# Tuning a helical minibinder against a bacterial HPt domain

The target was a bacterial protein containing an HPt (histidine phosphotransfer) domain.

Target sequence: MRSENSPRGDASSASGAGEQEQGQSAAARVWAQYRGMIFERLAAVETAATTMREASLTQEVRQEGVLEAHRLAGSLGMLGLQEGTRLAREIEHLLKEEPPASPDAPHRVAELAAALRVELEKGPA

The starting minibinder had 65 residues: EEEEEEDEEEERERARLRAFIRRHYRPRARRSPIARRLLFRFERAPDEQLERALAEAVIFMLNHP

Predicted complex (target, then binder):
């Protein structure tokens, strides 16, 4: 078995464990540390957007989407990710509206969620 | 000499980060004793613990509306 060979170690990315790059801002380093958790919150928002577009949004999924968009807006604001914050807040507002303010709301929420994913995949500037 | 200028700039960046986080964190401290305690610790954190204080603030926001 080859589990002891060093090439596997770099694939599992031991680089991130206890070491941070010099020259990054504190916000960039915190982002890297909590990126996984942030993307879990994004997935919940995307679920609300997808189910809304498919006309299958339940109140439970909508309320979770509102909560997670709110959490993202707060945390992204702390990290200085202004565009991500703006997108998360707009999604939160649209998901809160009952009934939706516009028949376009499902499309708009889906577009905003996709844009939010693109923005977060860029990471901090 | 260059190292001194980089240290001064780094200190200024840390001050901006503290001010930015304080501005966003303070409204939540009115609603949450946990947030209030974290803000108090963040404001007193030595420079080497600033990242940890920021991380705690981010975690709070990720888990508390």
């Amino acid at each position: 078995m080859r589990s002891e060979n060093s090439p596997r170690g770099d694939a599992s990315s031991a680089s991130g464990a206890g070491e941070q790059e010099q020259g990054q801002s504190a916000a960039a380093r915190v982002w890297a540390q909590y990126r996984g958790m942030i993307f879990e919150r994004l997935a919940a928002v995307e679920t609300a957007a997808t189910t809304m577009r498919e006309a299958s949004l339940t109140q439970e999924v909508r309320q979770e989407g509102v909560l997670e968009a709110h959490r993202l807006a707060g945390s992204l604001g702390m990290l200085g990710l202004q565009e991500g914050t703006r997108l998360a807040r707009e999604i939160e507002h649209l998901l809160k509206e009952e009934p939706p303010a516009s028949p376009d709301a499902p499309h708009r929420v889906a577009e905003l969620a996709a844009a939010l994913r693109v923005e977060l995949e860029k990471g901090p500037a | 000499e260059e190292e001194e200028e980089e240290d001064e700039e780094e200190e200024r960046e840390r001050a901006r980060l503290r001010a930015f986080i304080r501005r966003h964190y303070r409204p939540r401290a009115r609603r949450s004793p946990i947030a209030r305690r974290l803000l108090f610790r963040f404001e007193r954190a030595p420079d080497e613990q600033l990242e940890r204080a920021l991380a705690e603030a981010v975690i709070f926001m990720l888990n508390h509306p």

The site on the target was mostly helical. It combined hydrophobic side chains (Val30, Tyr34, Met37, Ile38, Met78 and Leu79), small residues (Gly74, Ser75 and Gly77) and positive charges (Arg29, Arg41 and Arg71). The binder met it with its first and third helices.

Nothing was measured: all structures and outcomes here came from a structure prediction model. A script chose the replacements, always in the binder, and each candidate was built on and compared with the baseline, the best design up to that point.

## 1. p.Tyr25Phe and p.Leu62Val

Binder Tyr25, in helix 1, rested on target Met78. Leu62, in helix 3, packed against target Met37, Ile38 and Ser75 and made a backbone hydrogen bond with Arg41. Predicted binding after these replacements was weaker, so the baseline stayed.

The candidate could not be placed reliably on the target. Valine may have been too short to fill leucine's space, but the two effects could not be separated.

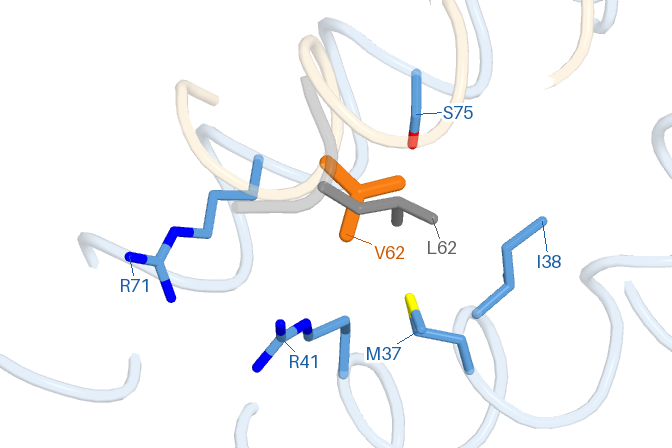
The p.Leu62Val replacement overlaid on the earlier pose, with the old side chain gray, the new one orange and target residues, including Met37, Ile38 and Ser75, blue. Dashes in these pictures mark polar contacts in a single prediction; only those that persist from model to model count as bonds in the text.

## 2. p.Glu51Lys

Glu51, in binder helix 3, lay against target Ala26 and formed a salt bridge with Arg29. The computed binding verdict on p.Glu51Lys: worsened.

No dependable pose emerged, and the candidate was dropped. Reversing the charge probably turned attraction to the arginine into repulsion.

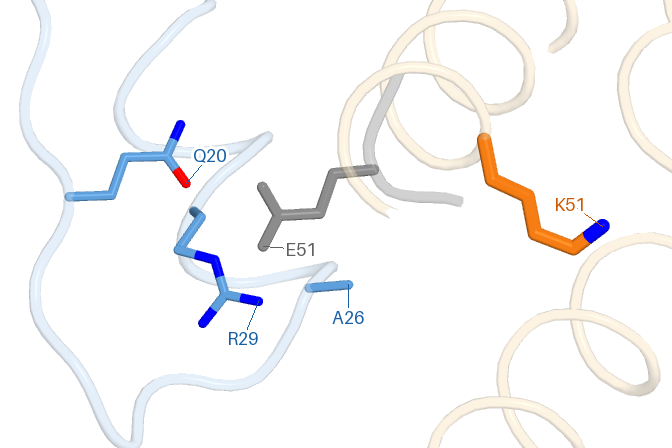
The p.Glu51Lys replacement overlaid on the earlier pose, beside target Ala26 and Arg29.

## 3. p.Val58Ile and p.Leu62Arg

In binder helix 3, Val58 touched target Val30 and Leu79, while Leu62 sat against target Met37, Ile38 and Ser75. With both replaced, recognition of the target was predicted to deteriorate.

The binding geometry was uncertain, and neither was kept. Burying a charge among hydrophobic groups is costly, which made arginine a plausible culprit, though the larger isoleucine could also have crowded its neighbors.

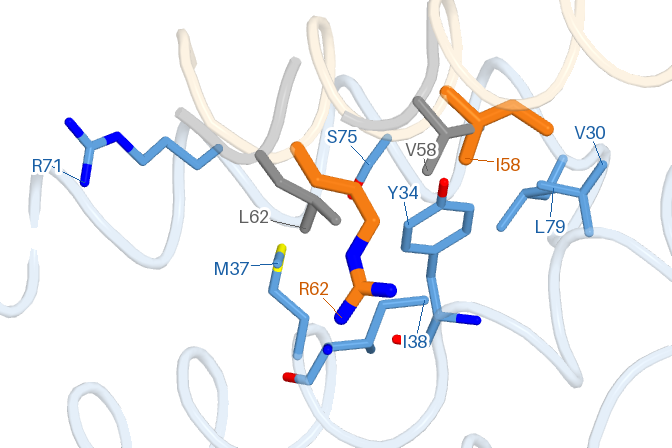
The p.Val58Ile and p.Leu62Arg replacements overlaid on the earlier pose, with target Val30, Met37, Ile38 and Leu79.

## 4. p.Leu17Ile and p.Arg28Ile

In binder helix 1, Leu17 grazed target Ala26, and Arg28 only just reached target His70 and Gly74. This variant was expected to bind more weakly than the baseline and was set aside.

It had no trustworthy pose, and such light original contacts did not explain the loss. Isoleucine branches close to the backbone, so it may have suited the helix less well.

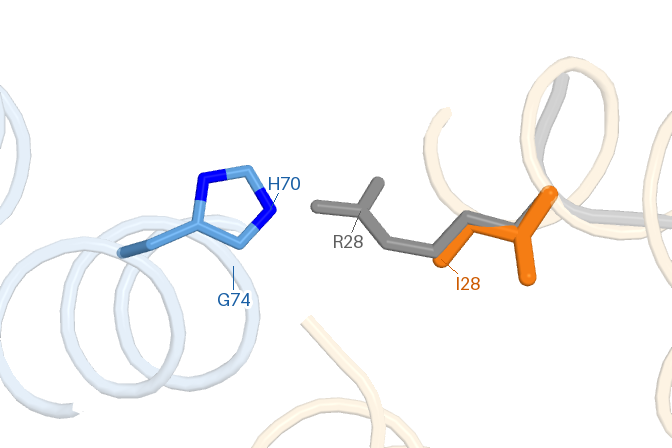
The p.Arg28Ile replacement overlaid on the earlier pose, near target His70 and Gly74.

## 5. p.Ile59Gln and p.Met61Ala

Ile59, in binder helix 3, contacted target Tyr34 and Met37, while nearby binder Met61 covered target Gly74, Ser75 and Met78. Modelled binding after the pair was stronger, and this became the baseline.

Gln59 packed against target Tyr34 and hydrogen-bonded to it. Ala61 kept the contacts with target Gly74 and Ser75 but no longer reached Met78. The gain could have come from giving the tyrosine a polar partner, from letting the helix settle closer, or from both.

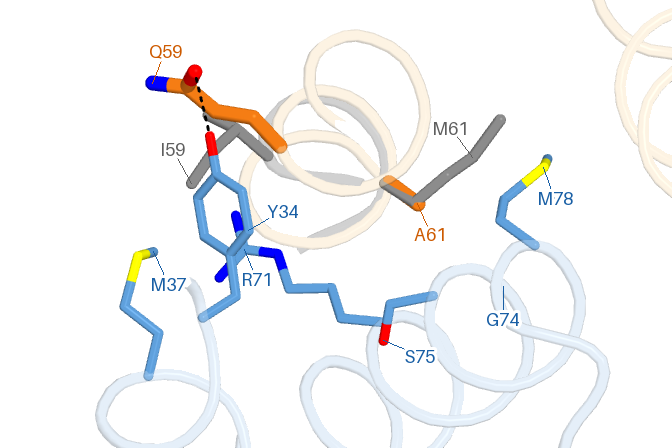
The p.Ile59Gln and p.Met61Ala replacements with target Tyr34, Met37, Gly74, Ser75 and Met78.

## 6. p.Phe20Asn

Phe20, in binder helix 1, leaned on target Gly77. The predicted verdict on p.Phe20Asn: binding greatly improved. It was carried forward.

Asn20 packed against target Met78, and contacts appeared farther along the helix. Binder His24 now met target Gly77, while binder Arg28 hydrogen-bonded to both the backbone and side chain of target His70. The bulky phenyl ring may have been propping the helix away from the surface, a reminder that a residue can make a contact and still be in the way.

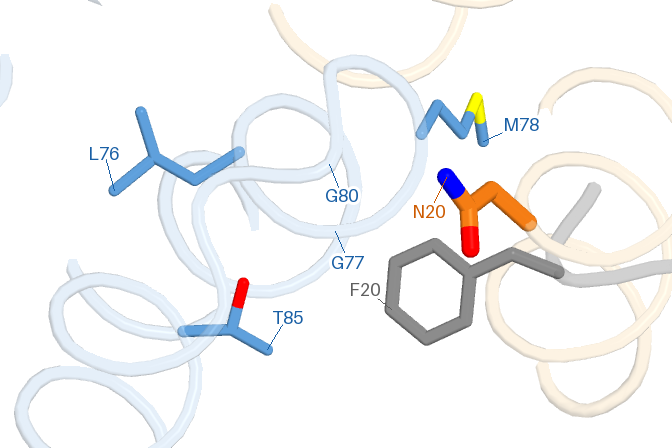
The p.Phe20Asn replacement beside target Gly77 and Met78.

## 7. p.Arg31Gln

Arg31, in binder helix 1, hydrogen-bonded to target His70. With glutamine there, recognition was predicted to continue essentially unaltered, so the baseline stood.

Gln31 had no lasting contact with the target. The lost bond was apparently dispensable, perhaps because binder Arg28 also engaged that histidine.

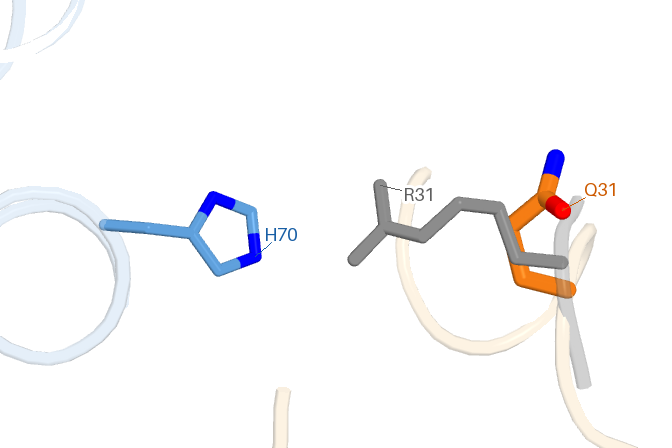
The p.Arg31Gln replacement near target His70.

## 8. p.His24Tyr

His24, in binder helix 1, rested on target Gly77. The p.His24Tyr variant was expected to bind more tightly than the baseline, and took its place.

Tyr24 lay against target Gly74 and Met78, and binder Val58 also reached that methionine. Binder Arg28 lost its packing and backbone bond to target His70 but retained the side-chain bond. Glycine leaves room for a flat ring, and methionine pairs well with aromatics, which probably outweighed those losses.

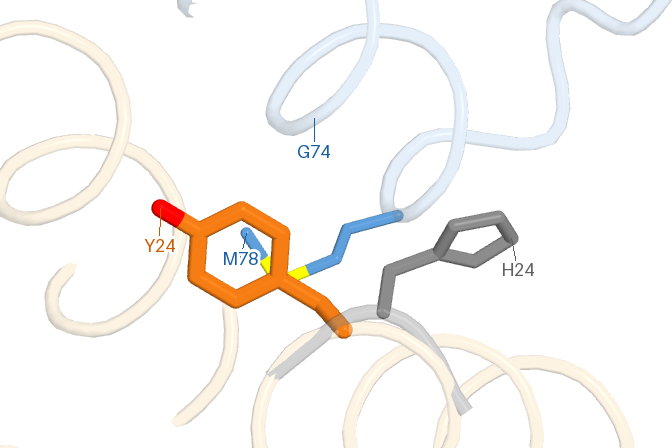
The p.His24Tyr replacement with target Gly74 and Met78, the old binder overlaid on the new pose.

## 9. p.Arg28Met and p.Pro65Lys

Binder Arg28 hydrogen-bonded to target His70, while Pro65, at the binder's tail, skimmed target Leu67, His70 and Arg71. Computed binding after these replacements was weaker, and both were discarded.

Met28 merely brushed target Met78, and Lys65 scarcely reached target Leu67 and Arg71. New packing by binder Tyr24 (on target Gly77 and Thr85) and binder Leu54 (on target Leu79) did not compensate. Either the lost hydrogen bond or a positive charge near target Arg71 may have been responsible.

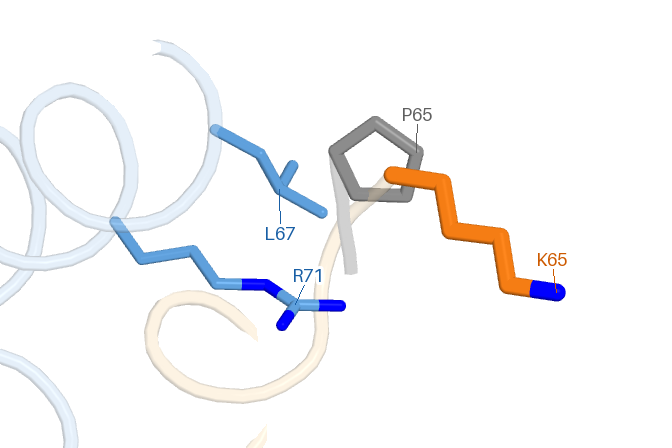
The p.Pro65Lys replacement near target Leu67 and Arg71.

## 10. p.Arg37Leu

Arg37, in binder helix 2, made no consistent contact with the target. The modelled binding verdict on p.Arg37Leu: steady. The baseline was retained.

Leucine found no partner either, as one might expect away from the interface. Elsewhere, binder Leu54 gained contact with target Leu79, and binder Leu62 lost a backbone hydrogen bond with target Arg71.

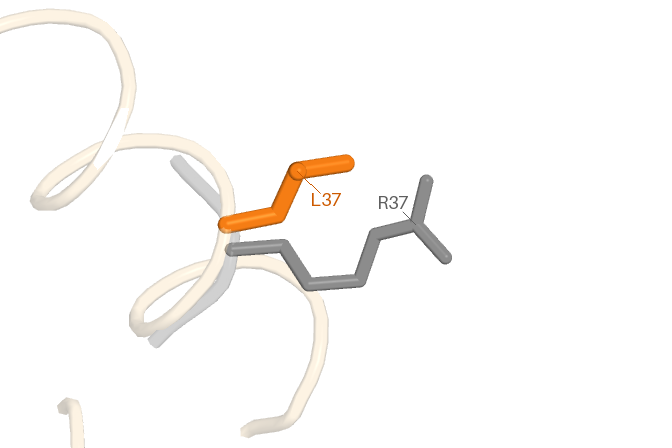
The p.Arg37Leu replacement, the old binder overlaid on the new pose, with no target residue close enough to draw.

## 11. p.Glu51Met

Binder Glu51 still touched target Ala26 and paired with Arg29. With methionine in its place, recognition was predicted to deteriorate sharply, and the candidate was rejected.

No convincing bound arrangement was found. Methionine offers similar length but no charge, suggesting that packing alone could not stand in for the salt bridge.

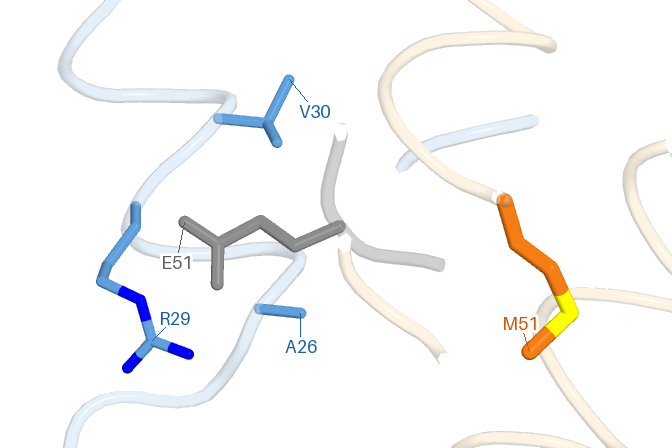
The p.Glu51Met replacement overlaid on the earlier pose, with target Ala26, Arg29 and Val30.

## 12. p.Tyr24Glu and p.Ala61Trp

Binder Tyr24 covered target Gly74 and Met78, and binder Ala61 touched target Ser75. This variant was expected to bind far more weakly than the baseline and went no further.

Yet Glu24 packed against target Gly77 and Met78 and formed a salt bridge with Arg89, while Trp61 spread over target Gly74, Ser75 and Met78. Contacts alone did not explain the drop. Tryptophan may have wedged the helices apart, or glutamate may have been a poor substitute for a ring on this uncharged patch.

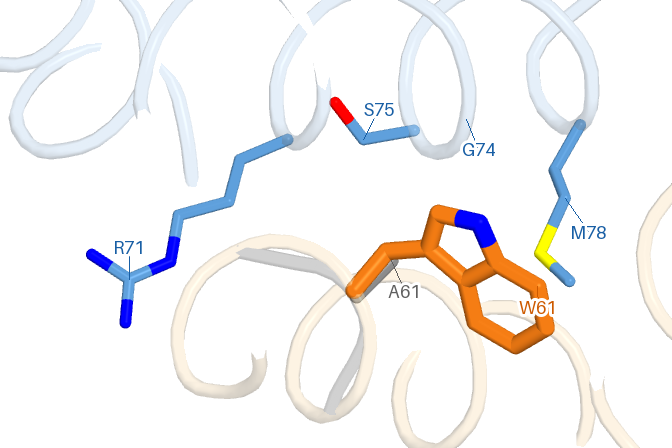
The p.Ala61Trp replacement with target Arg71, Gly74, Ser75 and Met78.

## 13. p.Arg37Phe

Binder Arg37, in helix 2, had no regular partner on the target. Predicted binding after p.Arg37Phe was about the same, leaving the baseline in place.

Phe37 made no persistent contact, and binder Ile21 lost its packing against target Met78. Like leucine before it, phenylalanine suggested that this position mattered little to the interface.

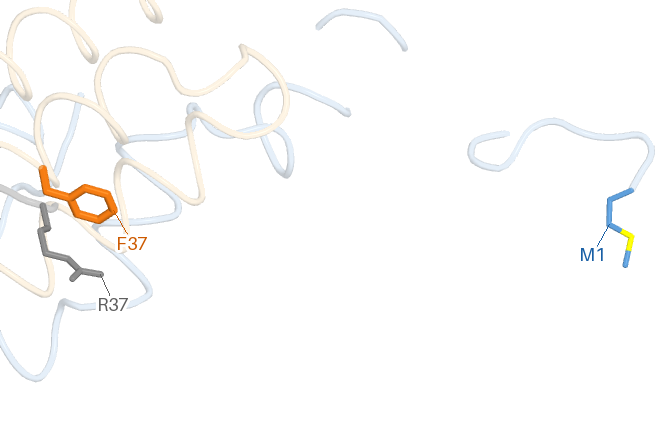
The p.Arg37Phe replacement with target Met1.

## 14. p.Glu51Asp

Binder Glu51 packed against target Ala26 and Arg29, forming a salt bridge with the latter. The computed binding verdict on p.Glu51Asp: steady. The baseline kept glutamate.

Asp51 preserved the salt bridge and the contact with target Ala26, while binder Leu54 traded target Ala27 for Ala26 and Leu79. Alongside the lysine and methionine results, this implied that negative charge mattered more than length.

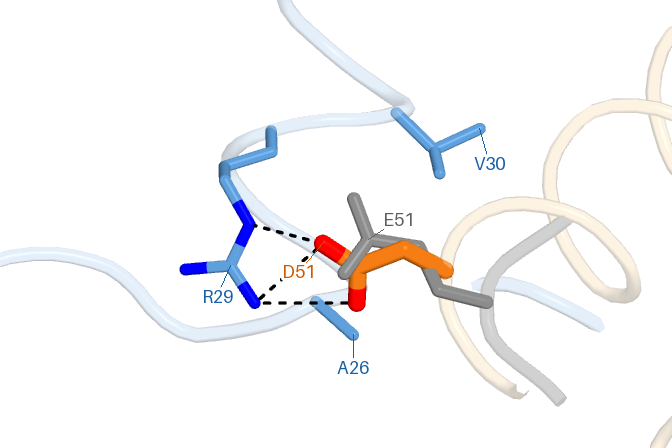
The p.Glu51Asp replacement beside target Ala26, Arg29 and Val30.

## 15. p.Ile21Val and p.Tyr25Phe

Ile21 and Tyr25, a turn apart in binder helix 1, both pressed on target Met78. With both replaced, recognition was predicted to improve, and the pair entered the baseline.

Val21 and Phe25 touched the same methionine, so the contacts offered no clear explanation. Trimming a methyl and a hydroxyl group may have allowed a snugger fit. Since p.Tyr25Phe also appeared in candidate 1, suspicion there shifted toward p.Leu62Val, although the surrounding design had changed.

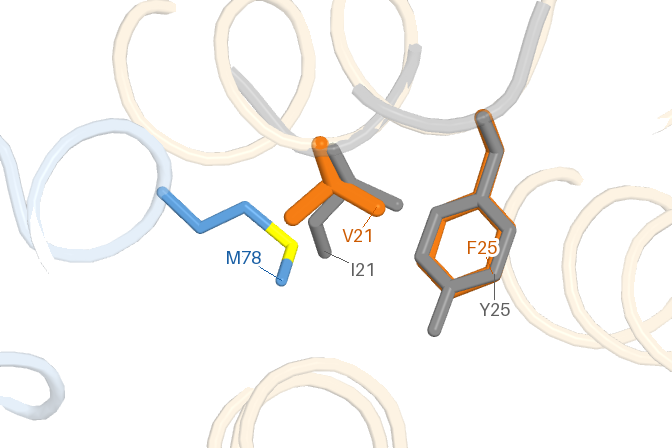
The p.Ile21Val and p.Tyr25Phe replacements around target Met78.

## 16. p.Phe25Val and p.Arg28Glu

Binder Phe25 lay against target Met78, and binder Arg28 hydrogen-bonded to target His70. This variant was expected to bind more weakly than the baseline and was not adopted.

Val25 and Glu28 hardly reached those partners. Backbone-mediated hydrogen bonds also disappeared between binder Asn20 and target Gly77, and between binder His64 and target Arg71, though binder Gln59 regained a bond to target Tyr34. Either shorter side chain could have loosened the interface.

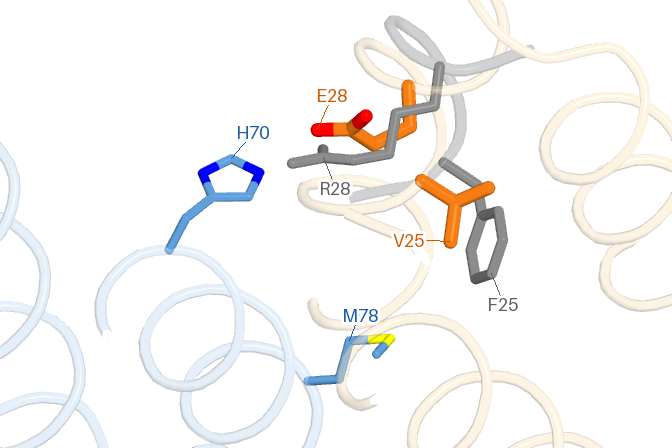
The p.Phe25Val and p.Arg28Glu replacements with target His70 and Met78.

## 17. p.Pro65Val

The binder's terminal Pro65 lightly touched target Leu67, His70 and Arg71. Modelled binding after p.Pro65Val was about the same, and proline stayed.

Val65 only grazed target Leu67 and His70. Binder Gln59 gained a hydrogen bond to target Tyr34, while binder Leu62 lost its backbone bond with target Arg71. The tail position probably contributed little packing with either residue.

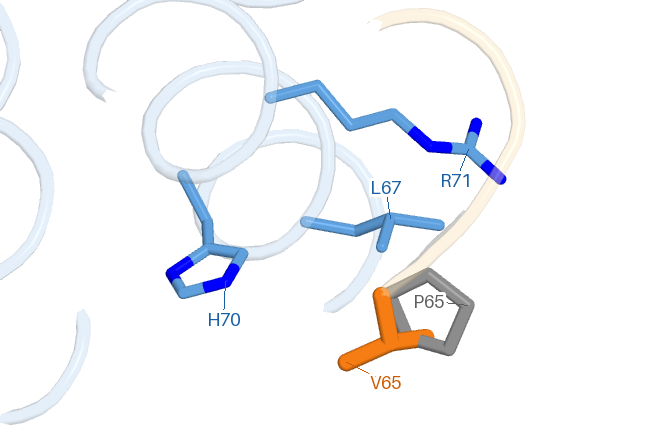
The p.Pro65Val replacement near target Leu67, His70 and Arg71.

## What this target wants from a binder

Candidate 15 was the best design overall, with a confidently modelled interface and far better predicted binding than the start. It carried p.Phe20Asn, p.Ile21Val, p.His24Tyr, p.Tyr25Phe, p.Ile59Gln and p.Met61Ala.

Final sequence: EEEEEEDEEEERERARLRANVRRYFRPRARRSPIARRLLFRFERAPDEQLERALAEAVQFALNHP

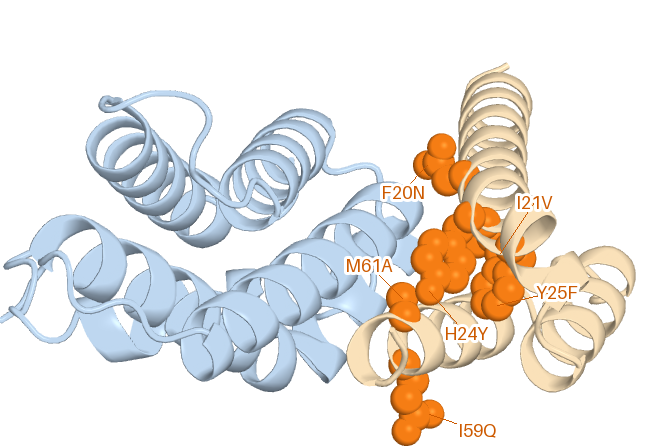
The final complex, with the target pale blue, the binder pale orange and side chains that differ from the start as orange spheres.

The predictions favored surrounding target Met78 with well-fitted side chains. In binder helix 1, that meant aromatic rings at 24 and 25, a compact hydrophobic residue at 21, and asparagine rather than phenylalanine at 20, the largest single gain.

In binder helix 3, the favored design laid hydrophobic Leu54, Val58 and Leu62 along the target patch containing Val30, Tyr34, Met37 and Ile38. It also placed glutamine at 59 against target Tyr34 and a small alanine at 61 against target Ser75, though these two were only tested together.

Around this core, the predictions favored an acidic residue at binder position 51 for target Arg29. The best design also kept binder Arg28 for target His70, and hydrogen bonds from binder residues 62 to 64 to target Arg41 and Arg71. Binder positions 31 and 37 tolerated the replacements tried.

The clearest thing to avoid was losing the negative charge at binder position 51. Replacing Arg28 or Leu62, removing the ring at 24 or 25, and putting a bulky residue at 61 also accompanied weaker predicted binding, although each came with a second replacement that may have shared the blame.